The target was a C-type lysozyme inhibitor domain-containing protein from Paracoccaceae, and the binder was an antibody Fv, one heavy and one light variable domain. Proteins of this family are named for blocking C-type lysozymes. Each mutant below was compared with the incumbent, the best design so far, which at first was the starting antibody. The structures and the verdicts on binding were all computed, and nothing here has been tested in the laboratory.

Target sequence: MKPFALALALLAAPAAAETFPEAQTHTFICDGGAVLRIAFISRGPDGYAVVERDGVLIPMRQLPAASGVFYVDFDEQAGWRWRGRGDEGFLARLAPDTSAEEVVVLDGCVSTRR

Starting antibody: VH: QVQLVQSGAEVKKPGASVKVSCKASGYAFTHYAIHWVRQAPGQGLEYMGWIYPKDGDTNYAQKFQGRVTMTRDTSISTVYMEVRRLRSDDTAVYYCATDAIPLSVWGQGTLVTVSS VL: DIVMTQSPSSLSASVGDRVTITCRASQNIYKYLHWYQHEPGKAPKLLIYAISDLAGGVTSRFSGSGSGTDFTLTISTLQPEDFATYYCLQNLNGRATFGGGTKVDIK

The two are predicted to dock like this:
């Protein structure tokens, strides 16, 4: 946390602490040995992720989930999804067909957090 | 095609229990929560809780704590919702729904009638 | 549990009318607010999730807005198929609650 100047400290309110962005990175090892690296970025209710897979970055925005976290591709046509719960998660994709279900692409992903 | 198919209507007496099934198909069953919602005659929708099929974890709405049990059988892609110590005001249509986008795919509903 | 207060409880409208339905949450629920349409004899249907995102296959006559504790569903030009009951739902922290519903009847 950066030290505040005296004038800035007088302007700071407890609610302003929720406006500071937070970021974490995780490396996941999935079934079959595939590796995902994910940066999670949030500021209050706004959550984002960037999934790196085989040198490709997939930016995502957070959507509500009953349990854990749910991120969807900003490019709705590409249709990538990350779903995490605890230290686990999976990468899925909407099939190219708009009537298609969400299809798991990388399963059994576990954070190696270091 | 994602589908949720529920068991048929039931008639029960006060004090009995009812167990409603919800069979899922067309998606990775263990990866998504299944929610239960009911609607009593002339009333609005009432949220009951969810089960996460991978590990069987549950979260029940406060009103139903201690009377509702949700379970699953992953071998047949089915969840169960049981209400114990039934009262006449438990008469309702009971729905299951998926967690893909919150409650986006619903079962057809199961009417449970509790009468003496 | 978070209480969702929905208003009005019912309204009468004609085809072509603009209809507005509101929900108020008992605490800040951020973007965890969703809208459902429920016709008698059918399962509820998701219309809008996360305040303003249309669910797949939902006509753009439906729109959602709001923030914090106050939320609005708008039907821009009411059609015969829109006569139903509408519910808001919050799912903050994994414990969902519905609003009391708004029945939209033909005038």
């Amino acid at each position: 946390m950066k030290p505040f100047a005296l004038a800035l400290a007088l302007l700071a309110a407890p609610a302003a602490a929720e406006t500071f962005p937070e970021a974490q990175t995780h490396t996941f090892i999935c079934d079959g040995g595939a590796v995902l690296r994910i940066a999670f970025i949030s500021r209050g209710p706004d959550g984002y992720a960037v999934v790196e897979r085989d040198g490709v970055l997939i930016p995502m925005r957070q959507l509500p989930a009953a349990s854990g976290v749910f991120y969807v591709d900003f490019d709705e046509q590409a249709g990538w999804r990350w779903r995490g719960r605890g230290d686990e998660g999976f990468l899925a994709r909407l099939a190219p067909d708009t009537s298609a279900e969400e299809v798991v692409v990388l399963d059994g992903c576990v954070s190696t957090r270091r | 095609q994602v589908q949720l198919v529920q068991s048929g209507a039931e008639v029960k007496k006060p004090g009995a229990s009812v167990k409603v099934s919800c069979k899922a198909s067309g998606y990775a069953f263990t990866h998504y929560a299944i929610h239960w919602v009911r609607q009593a005659p002339g009333q609005g929708l009432e949220y009951m809780g969810w089960i996460y099929p991978k590990d069987g974890d549950t979260n029940y709405a406060q009103k139903f704590q201690g009377r509702v049990t949700m379970t699953r059988d992953t071998s047949i892609s089915t969840v169960y919702m049981e209400v114990r110590r039934l009262r006449s005001d438990d008469t309702a249509v009971y729905y299951c729904a998926t967690d893909a986008i919150p409650l986006s795919v619903w079962g057809q509903g199961t009417l449970v009638t509790v009468s003496s | 549990d978070i209480v969702m207060t929905q208003s009005p409880s019912s309204l009468s409208a004609s085809v072509g009318d603009r209809v507005t339905i509101t929900c108020r949450a008992s605490q800040n629920i951020y973007k965890y607010l969703h809208w459902y349409q429920h016709e008698p004899g059918k399962a509820p249907k998701l219309l809008i999730y996360a305040i303003s995102d249309l669910a797949g296959g939902v006509t753009s006559r439906f729109s959602g807005s709001g923030s914090g504790t106050d939320f609005t569903l708008t039907i821009s030009t009411l059609q015969p198929e829109d006569f139903a009951t509408y519910y808001c739902l919050q799912n903050l922290n994994g414990r969902a609650t519905f609003g009391g519903g708004t029945k939209v009847d033909i005038k």

Residues are numbered sequentially along each chain. The target's site mixed charged strands with a small, mostly nonpolar loop. Target Arg61, Arg83 and Arg85 supplied positive charge, target Glu88, Glu102 and Asp107 negative charge, and target Pro45 and Leu63 to Ser67 a smoother surface. In the starting model, the heavy chain covered most of the charged strands: heavy Asp55 and Asp57 formed salt bridges with target Arg85, and heavy Lys54 formed one with target Glu88. The light chain lay mainly over the proline-containing loops, with light Asp53 paired to target Arg61.

## Mutant 1: heavy glycine 26 to histidine, light tyrosine 30 to valine

The mutant was predicted to be about equal to the incumbent as a binder, so the incumbent stayed. Heavy Gly26, in CDR-H1, had only grazed target Glu101, and His26 found no steady contact. Light Tyr30, in CDR-L1, lay against target Pro45, and the smaller Val30 still did. Keeping that nonpolar contact may explain why little changed.

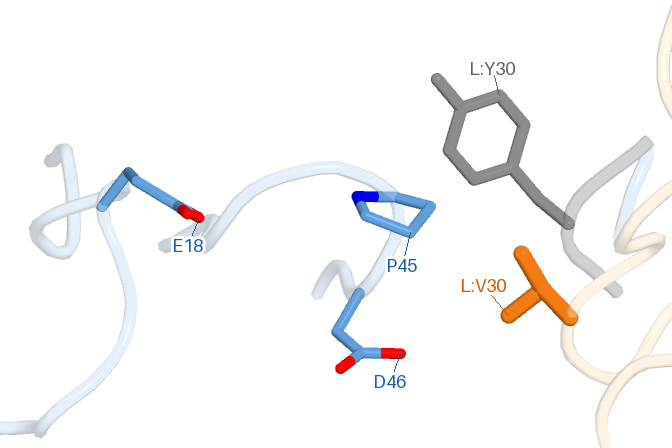
Light tyrosine 30 to valine near target Pro45 and Asp46, with the old side chain in gray, the new one in orange and target residues in blue. Dashes in these pictures mark polar contacts in a single prediction; only those that persist from model to model count as bonds in the text.

## Mutant 2: heavy histidine 31 to isoleucine, heavy tyrosine 52 to glutamine

Verdict: an impaired binder, by prediction; the incumbent stayed. Heavy His31, in CDR-H1, had hydrogen-bonded to target Asp107 and packed on target Phe90. Ile31 kept the Phe90 contact but lost the hydrogen bond, as a side chain with no polar group must. In CDR-H2, Tyr52 had packed on target Arg85, while Gln52 only grazed it. Heavy Asp99 gained contacts with target Ala65 and Ala66, yet the prediction still fell. The two edits' shares cannot be separated.

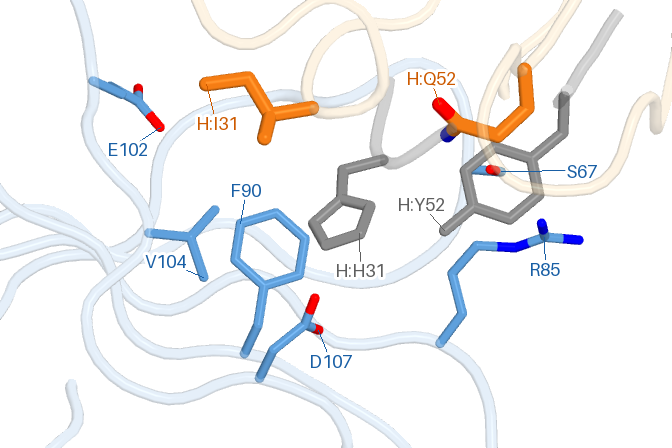
Heavy histidine 31 to isoleucine and heavy tyrosine 52 to glutamine, with target Arg85, Phe90 and Asp107 among the residues drawn.

## Mutant 3: heavy tyrosine 32 to phenylalanine, heavy aspartate 57 to leucine

The model suggested that this pair left affinity lower than before, and the incumbent stayed. Heavy Tyr32, in CDR-H1, had packed among target Arg83, Phe90 and Glu102 and hydrogen-bonded to Glu102. Heavy Asp57, in CDR-H2, had been salt-bridged to target Arg85. The mutant was not placed reliably, so its new contacts cannot be read. Leucine, having no charge, could not replace that salt bridge, but the blame may be shared.

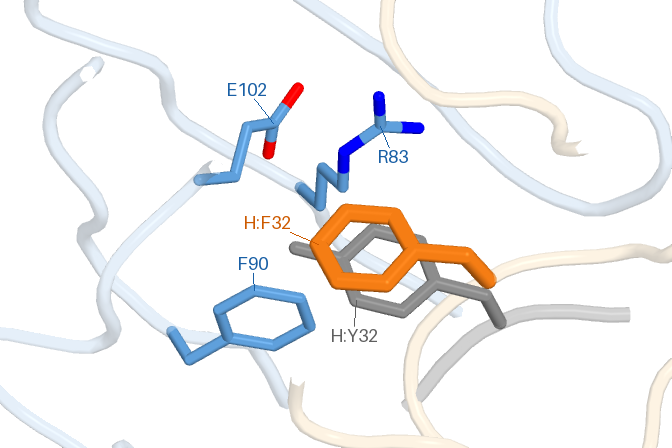
Heavy tyrosine 32 to phenylalanine beside target Arg83, Phe90 and Glu102.

## Mutant 4: heavy tyrosine 32 to lysine, heavy aspartate 55 to asparagine

This mutant was seemingly a much weaker binder, according to the prediction, and was dropped. Lys32 gave up the aromatic ring that had sat among target Arg83, Phe90 and Glu102. Asn55, in CDR-H2, gave up the negative charge that had paired with target Arg85. Either loss could plausibly hurt, but the model settled on no dependable arrangement, and the edits came together.

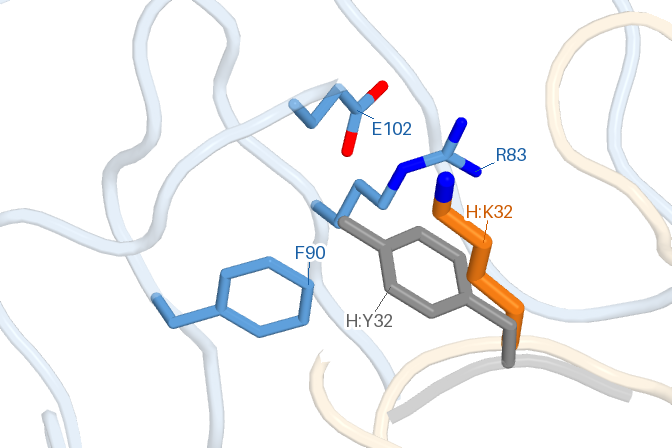
Heavy tyrosine 32 to lysine beside target Arg83, Phe90 and Glu102.

## Mutant 5: heavy tyrosine 52 to phenylalanine

Verdict: an improved binder, by prediction. The mutant became the new incumbent, so Phe52 was carried forward. This CDR-H2 edit removed only a hydroxyl group. Tyr52 had packed on target Arg85, and Phe52 did the same. The listed contacts do not explain the gain; one possible reason is that the hydroxyl had no polar partner there, so losing it cost nothing.

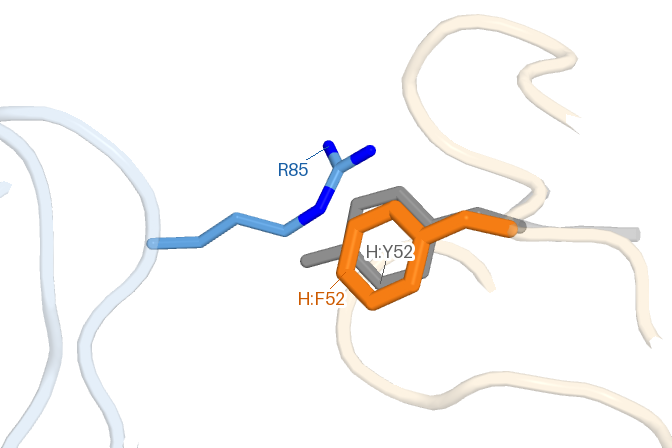
Heavy tyrosine 52 to phenylalanine against target Arg85.

## Mutant 6: light glycine 94 to leucine

The model suggested that this edit left affinity far lower than before, and the incumbent stayed. Light Gly94, in CDR-L3, had lightly touched target Ala65 and Ala66. Leu94 touched only Ala66, and no more firmly. The added bulk thus bought no contact, and may have fitted poorly where glycine had left room.

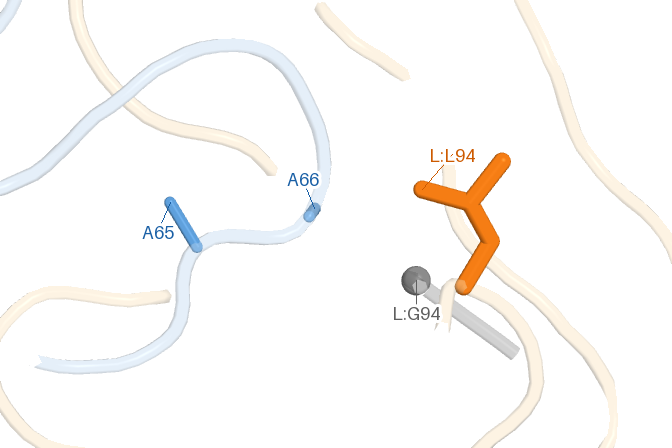
Light glycine 94 to leucine near target Ala65 and Ala66.

## Mutant 7: heavy tyrosine 32 to phenylalanine

Alone this time, the edit was seemingly a weaker binder in the prediction, and the incumbent kept its place. Phe32 still packed on target Arg83, Phe90 and Glu102, but the hydrogen bond to Glu102 was gone. With the packing kept, the lost hydroxyl is the likeliest reason. The same kind of change that was favored at heavy position 52 was disfavored here, where the hydroxyl had a partner.

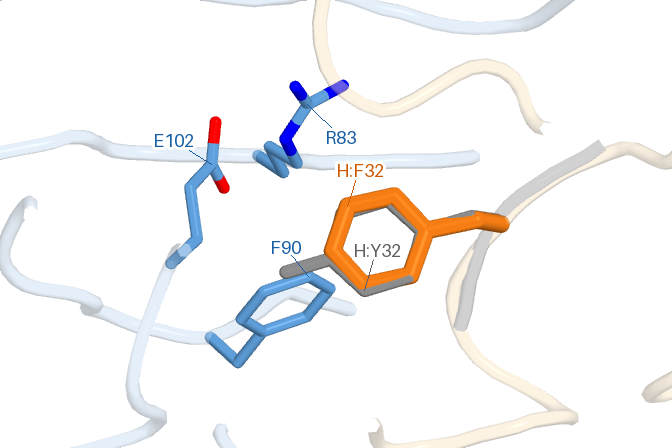
Heavy tyrosine 32 to phenylalanine, shown with target Arg83, Phe90 and Glu102.

## Mutant 8: heavy phenylalanine 52 to histidine

Verdict: an equivalent binder, by prediction, and the incumbent stayed. His52, another aromatic side chain, kept the packing on target Arg85. Elsewhere, light His34 lost its contact with target Pro64. The retained ring contact may account for the small effect.

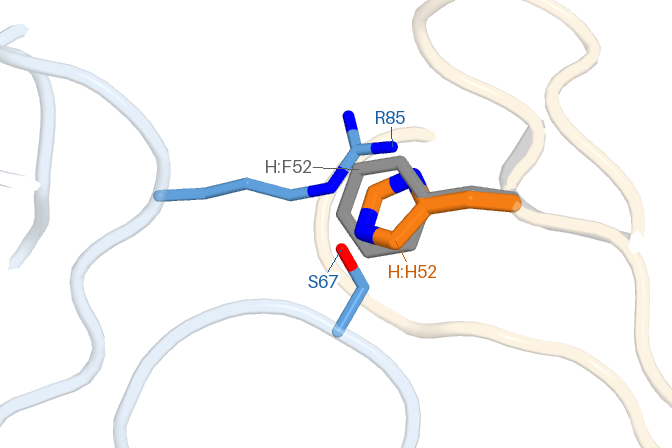
Heavy phenylalanine 52 to histidine near target Ser67 and Arg85.

## Mutant 9: heavy alanine 33 to valine, light tyrosine 49 to valine

The model suggested that this pair left affinity lower than before, so neither edit was kept. Heavy Ala33, in CDR-H1, had only brushed target Ala66; Val33 brushed Ala66 and Ser67. Light Tyr49, a framework residue, had packed on target Leu63, and Val49 made no steady contact. The shorter side chain probably could not cover Leu63, though the heavy edit may also have contributed.

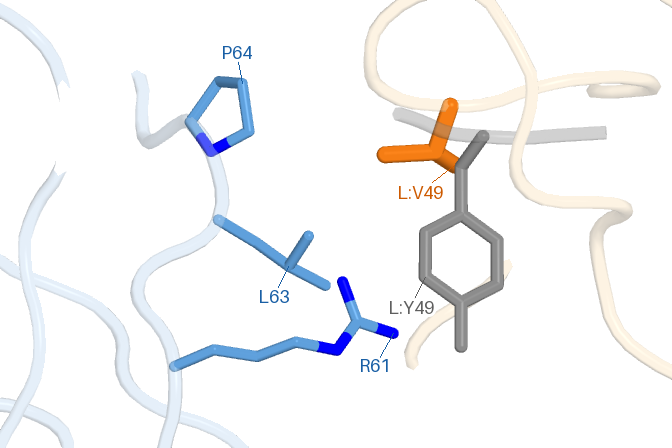
Light tyrosine 49 to valine near target Arg61, Leu63 and Pro64.

## Mutant 10: heavy lysine 54 to methionine, light tyrosine 30 to arginine

Predicted affinity marked this as seemingly a much weaker binder, and the incumbent stayed. Heavy Lys54, in CDR-H2, had been salt-bridged to target Glu88; uncharged Met54 made no steady contact. Light Arg30 still packed on target Pro45 and added a hydrogen bond to its backbone. The lost charge pair is the more visible damage, but the two edits were not tested apart.

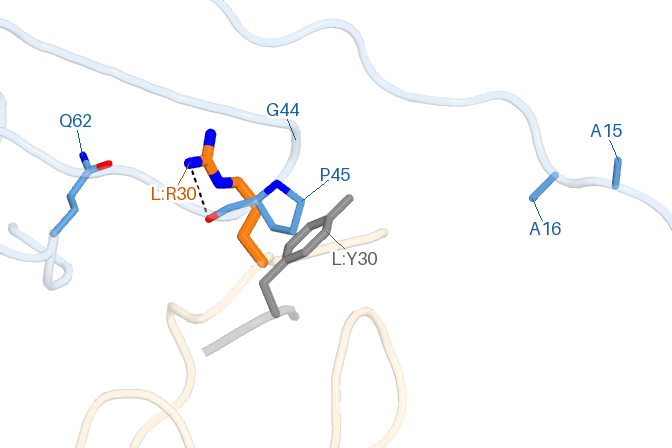
Light tyrosine 30 to arginine near target Pro45 and Gln62.

## Mutant 11: heavy histidine 35 to tyrosine

Verdict: an equivalent binder, by prediction, leaving the incumbent in place. Heavy His35, in CDR-H1, had only grazed target Ala66, while the larger Tyr35 packed on it. That extra contact with a small residue brought no predicted gain, and the contacts do not show why.

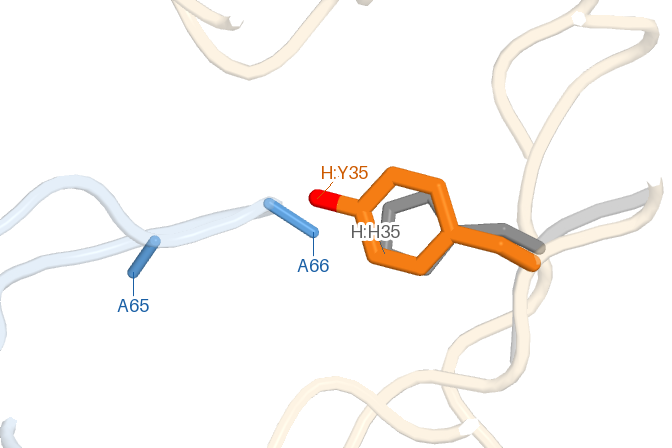
Heavy histidine 35 to tyrosine near target Ala65 and Ala66.

## Mutant 12: heavy alanine 33 to leucine, light histidine 34 to arginine

The model suggested that this pair left affinity far lower than before, and the incumbent stayed. Heavy Ala33 had brushed target Ala66, and light His34, in CDR-L1, had packed on target Pro64. No trustworthy placement emerged for the mutant. Both new side chains were larger, so crowding is possible, but which edit mattered is unknown.

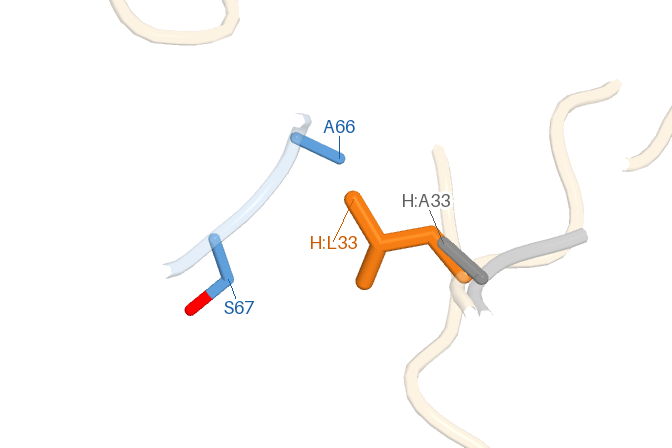
Heavy alanine 33 to leucine near target Ala66 and Ser67, with the variant laid onto the earlier design's pose.

## Mutant 13: light glycine 94 to isoleucine

This was seemingly a weaker binder by prediction, and the edit was not kept. Like Leu94, Ile94 only grazed target Ala66 and lost the light touch on Ala65. Again, added bulk made no firmer contact, consistent with position 94 having little use for a large nonpolar side chain.

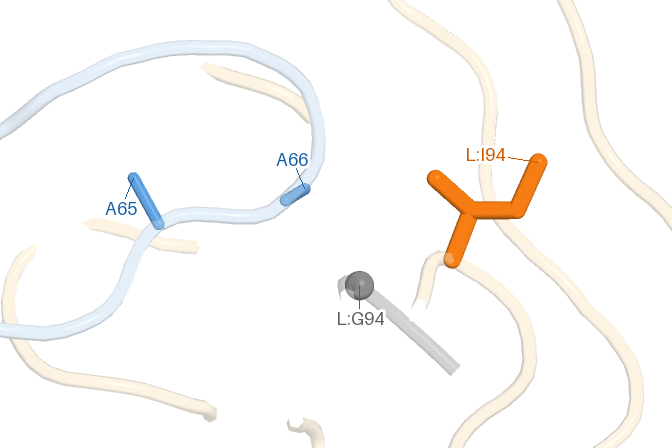
Light glycine 94 to isoleucine near target Ala65 and Ala66.

## Mutant 14: heavy aspartate 57 to phenylalanine, light glycine 94 to aspartate

Verdict: a badly impaired binder, by prediction; the incumbent stayed. Heavy Phe57 swapped the salt bridge with target Arg85 for packing on target Pro64. Light Asp94 gained a salt bridge with target Arg83. Yet the whole binder shifted, and light Asn91 lost its contact with Pro64. The new charge pair evidently did not make up for the rest, and the shift blurs each edit's share.

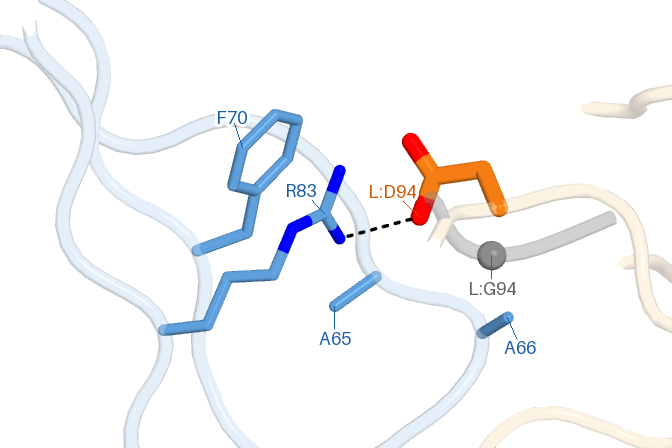
Light glycine 94 to aspartate near target Arg83, Ala65 and Ala66, with the old binder laid onto the new pose.

## Mutant 15: heavy tyrosine 32 to serine, heavy aspartate 55 to asparagine

The model suggested that this pair left affinity far lower than before, and the incumbent stayed. Ser32 retained a hydroxyl but not the ring that had packed on target Arg83, Phe90 and Glu102. Asn55 again lacked the charge that paired with target Arg85. The predicted placement was too uncertain to show what replaced those contacts, or to divide the blame.

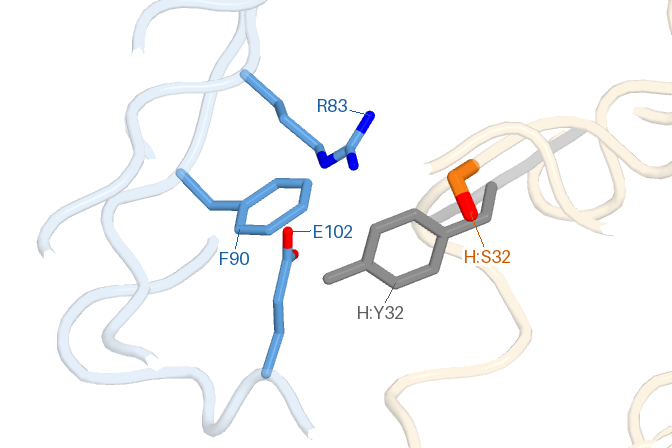
Heavy tyrosine 32 to serine beside target Arg83, Phe90 and Glu102.

## Mutant 16: heavy alanine 100 to lysine, light asparagine 91 to tyrosine

This mutant was seemingly a stronger binder, according to the prediction, and both edits were carried forward. In CDR-H3, Lys100 kept the backbone hydrogen bond to target Arg83, while its side chain packed on target Glu102 and hydrogen-bonded to that residue's backbone. In CDR-L3, Tyr91 kept the contact with target Pro64, added Ala65, and hydrogen-bonded to the backbone of Ala66. Light Tyr32 also gained a hydrogen bond to the backbone of target Pro45. The wider contact fits the gain, but the edits' shares are unknown.

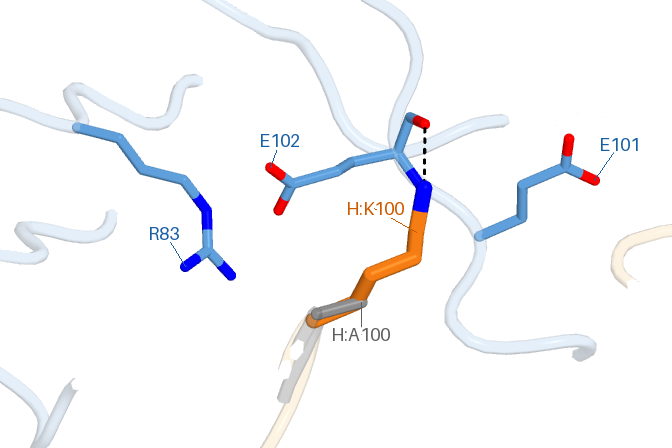
Heavy alanine 100 to lysine near target Arg83, Glu101 and Glu102.

## The final design

Mutant 16 was the overall best, predicted to bind far better than the starting antibody. It carried heavy Phe52, heavy Lys100 and light Tyr91, and its interface was modelled with confidence.

Final antibody: VH: QVQLVQSGAEVKKPGASVKVSCKASGYAFTHYAIHWVRQAPGQGLEYMGWIFPKDGDTNYAQKFQGRVTMTRDTSISTVYMEVRRLRSDDTAVYYCATDKIPLSVWGQGTLVTVSS VL: DIVMTQSPSSLSASVGDRVTITCRASQNIYKYLHWYQHEPGKAPKLLIYAISDLAGGVTSRFSGSGSGTDFTLTISTLQPEDFATYYCLQYLNGRATFGGGTKVDIK

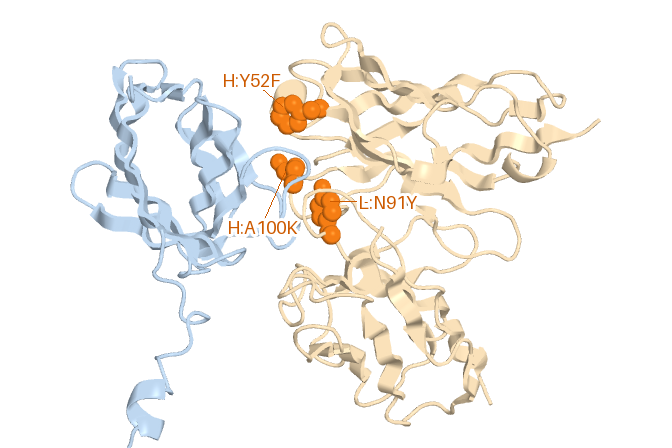
The whole final complex, with the target in pale blue, the binder in pale orange, and the side chains that differ from the start as orange spheres.

## What this target wants from a binder

The predictions favored a tyrosine at heavy position 32, where both ring and hydroxyl had work among target Arg83, Phe90 and Glu102. Removing the hydroxyl alone was disfavored. At heavy 52, they favored an aromatic ring against target Arg85, with phenylalanine ahead of tyrosine and histidine about level with phenylalanine.

They also favored leaving the charge pairs intact: heavy Asp55 and Asp57 with target Arg85, and heavy Lys54 with target Glu88. Every mutant that broke one fell, though always alongside a second edit, so this lesson is likely rather than isolated.

Around target Pro64 to Ala66, the predictions favored glycine at light 94; leucine and isoleucine each fell when tried alone. Light Tyr91 and heavy Lys100 looked useful together. Light 30 seemed tolerant of valine, while light Tyr49 is best left over target Leu63, with some doubt because its only replacement came with another edit. What to avoid, then, is bulk that finds no contact, and the loss of a polar or charged group that already has a partner.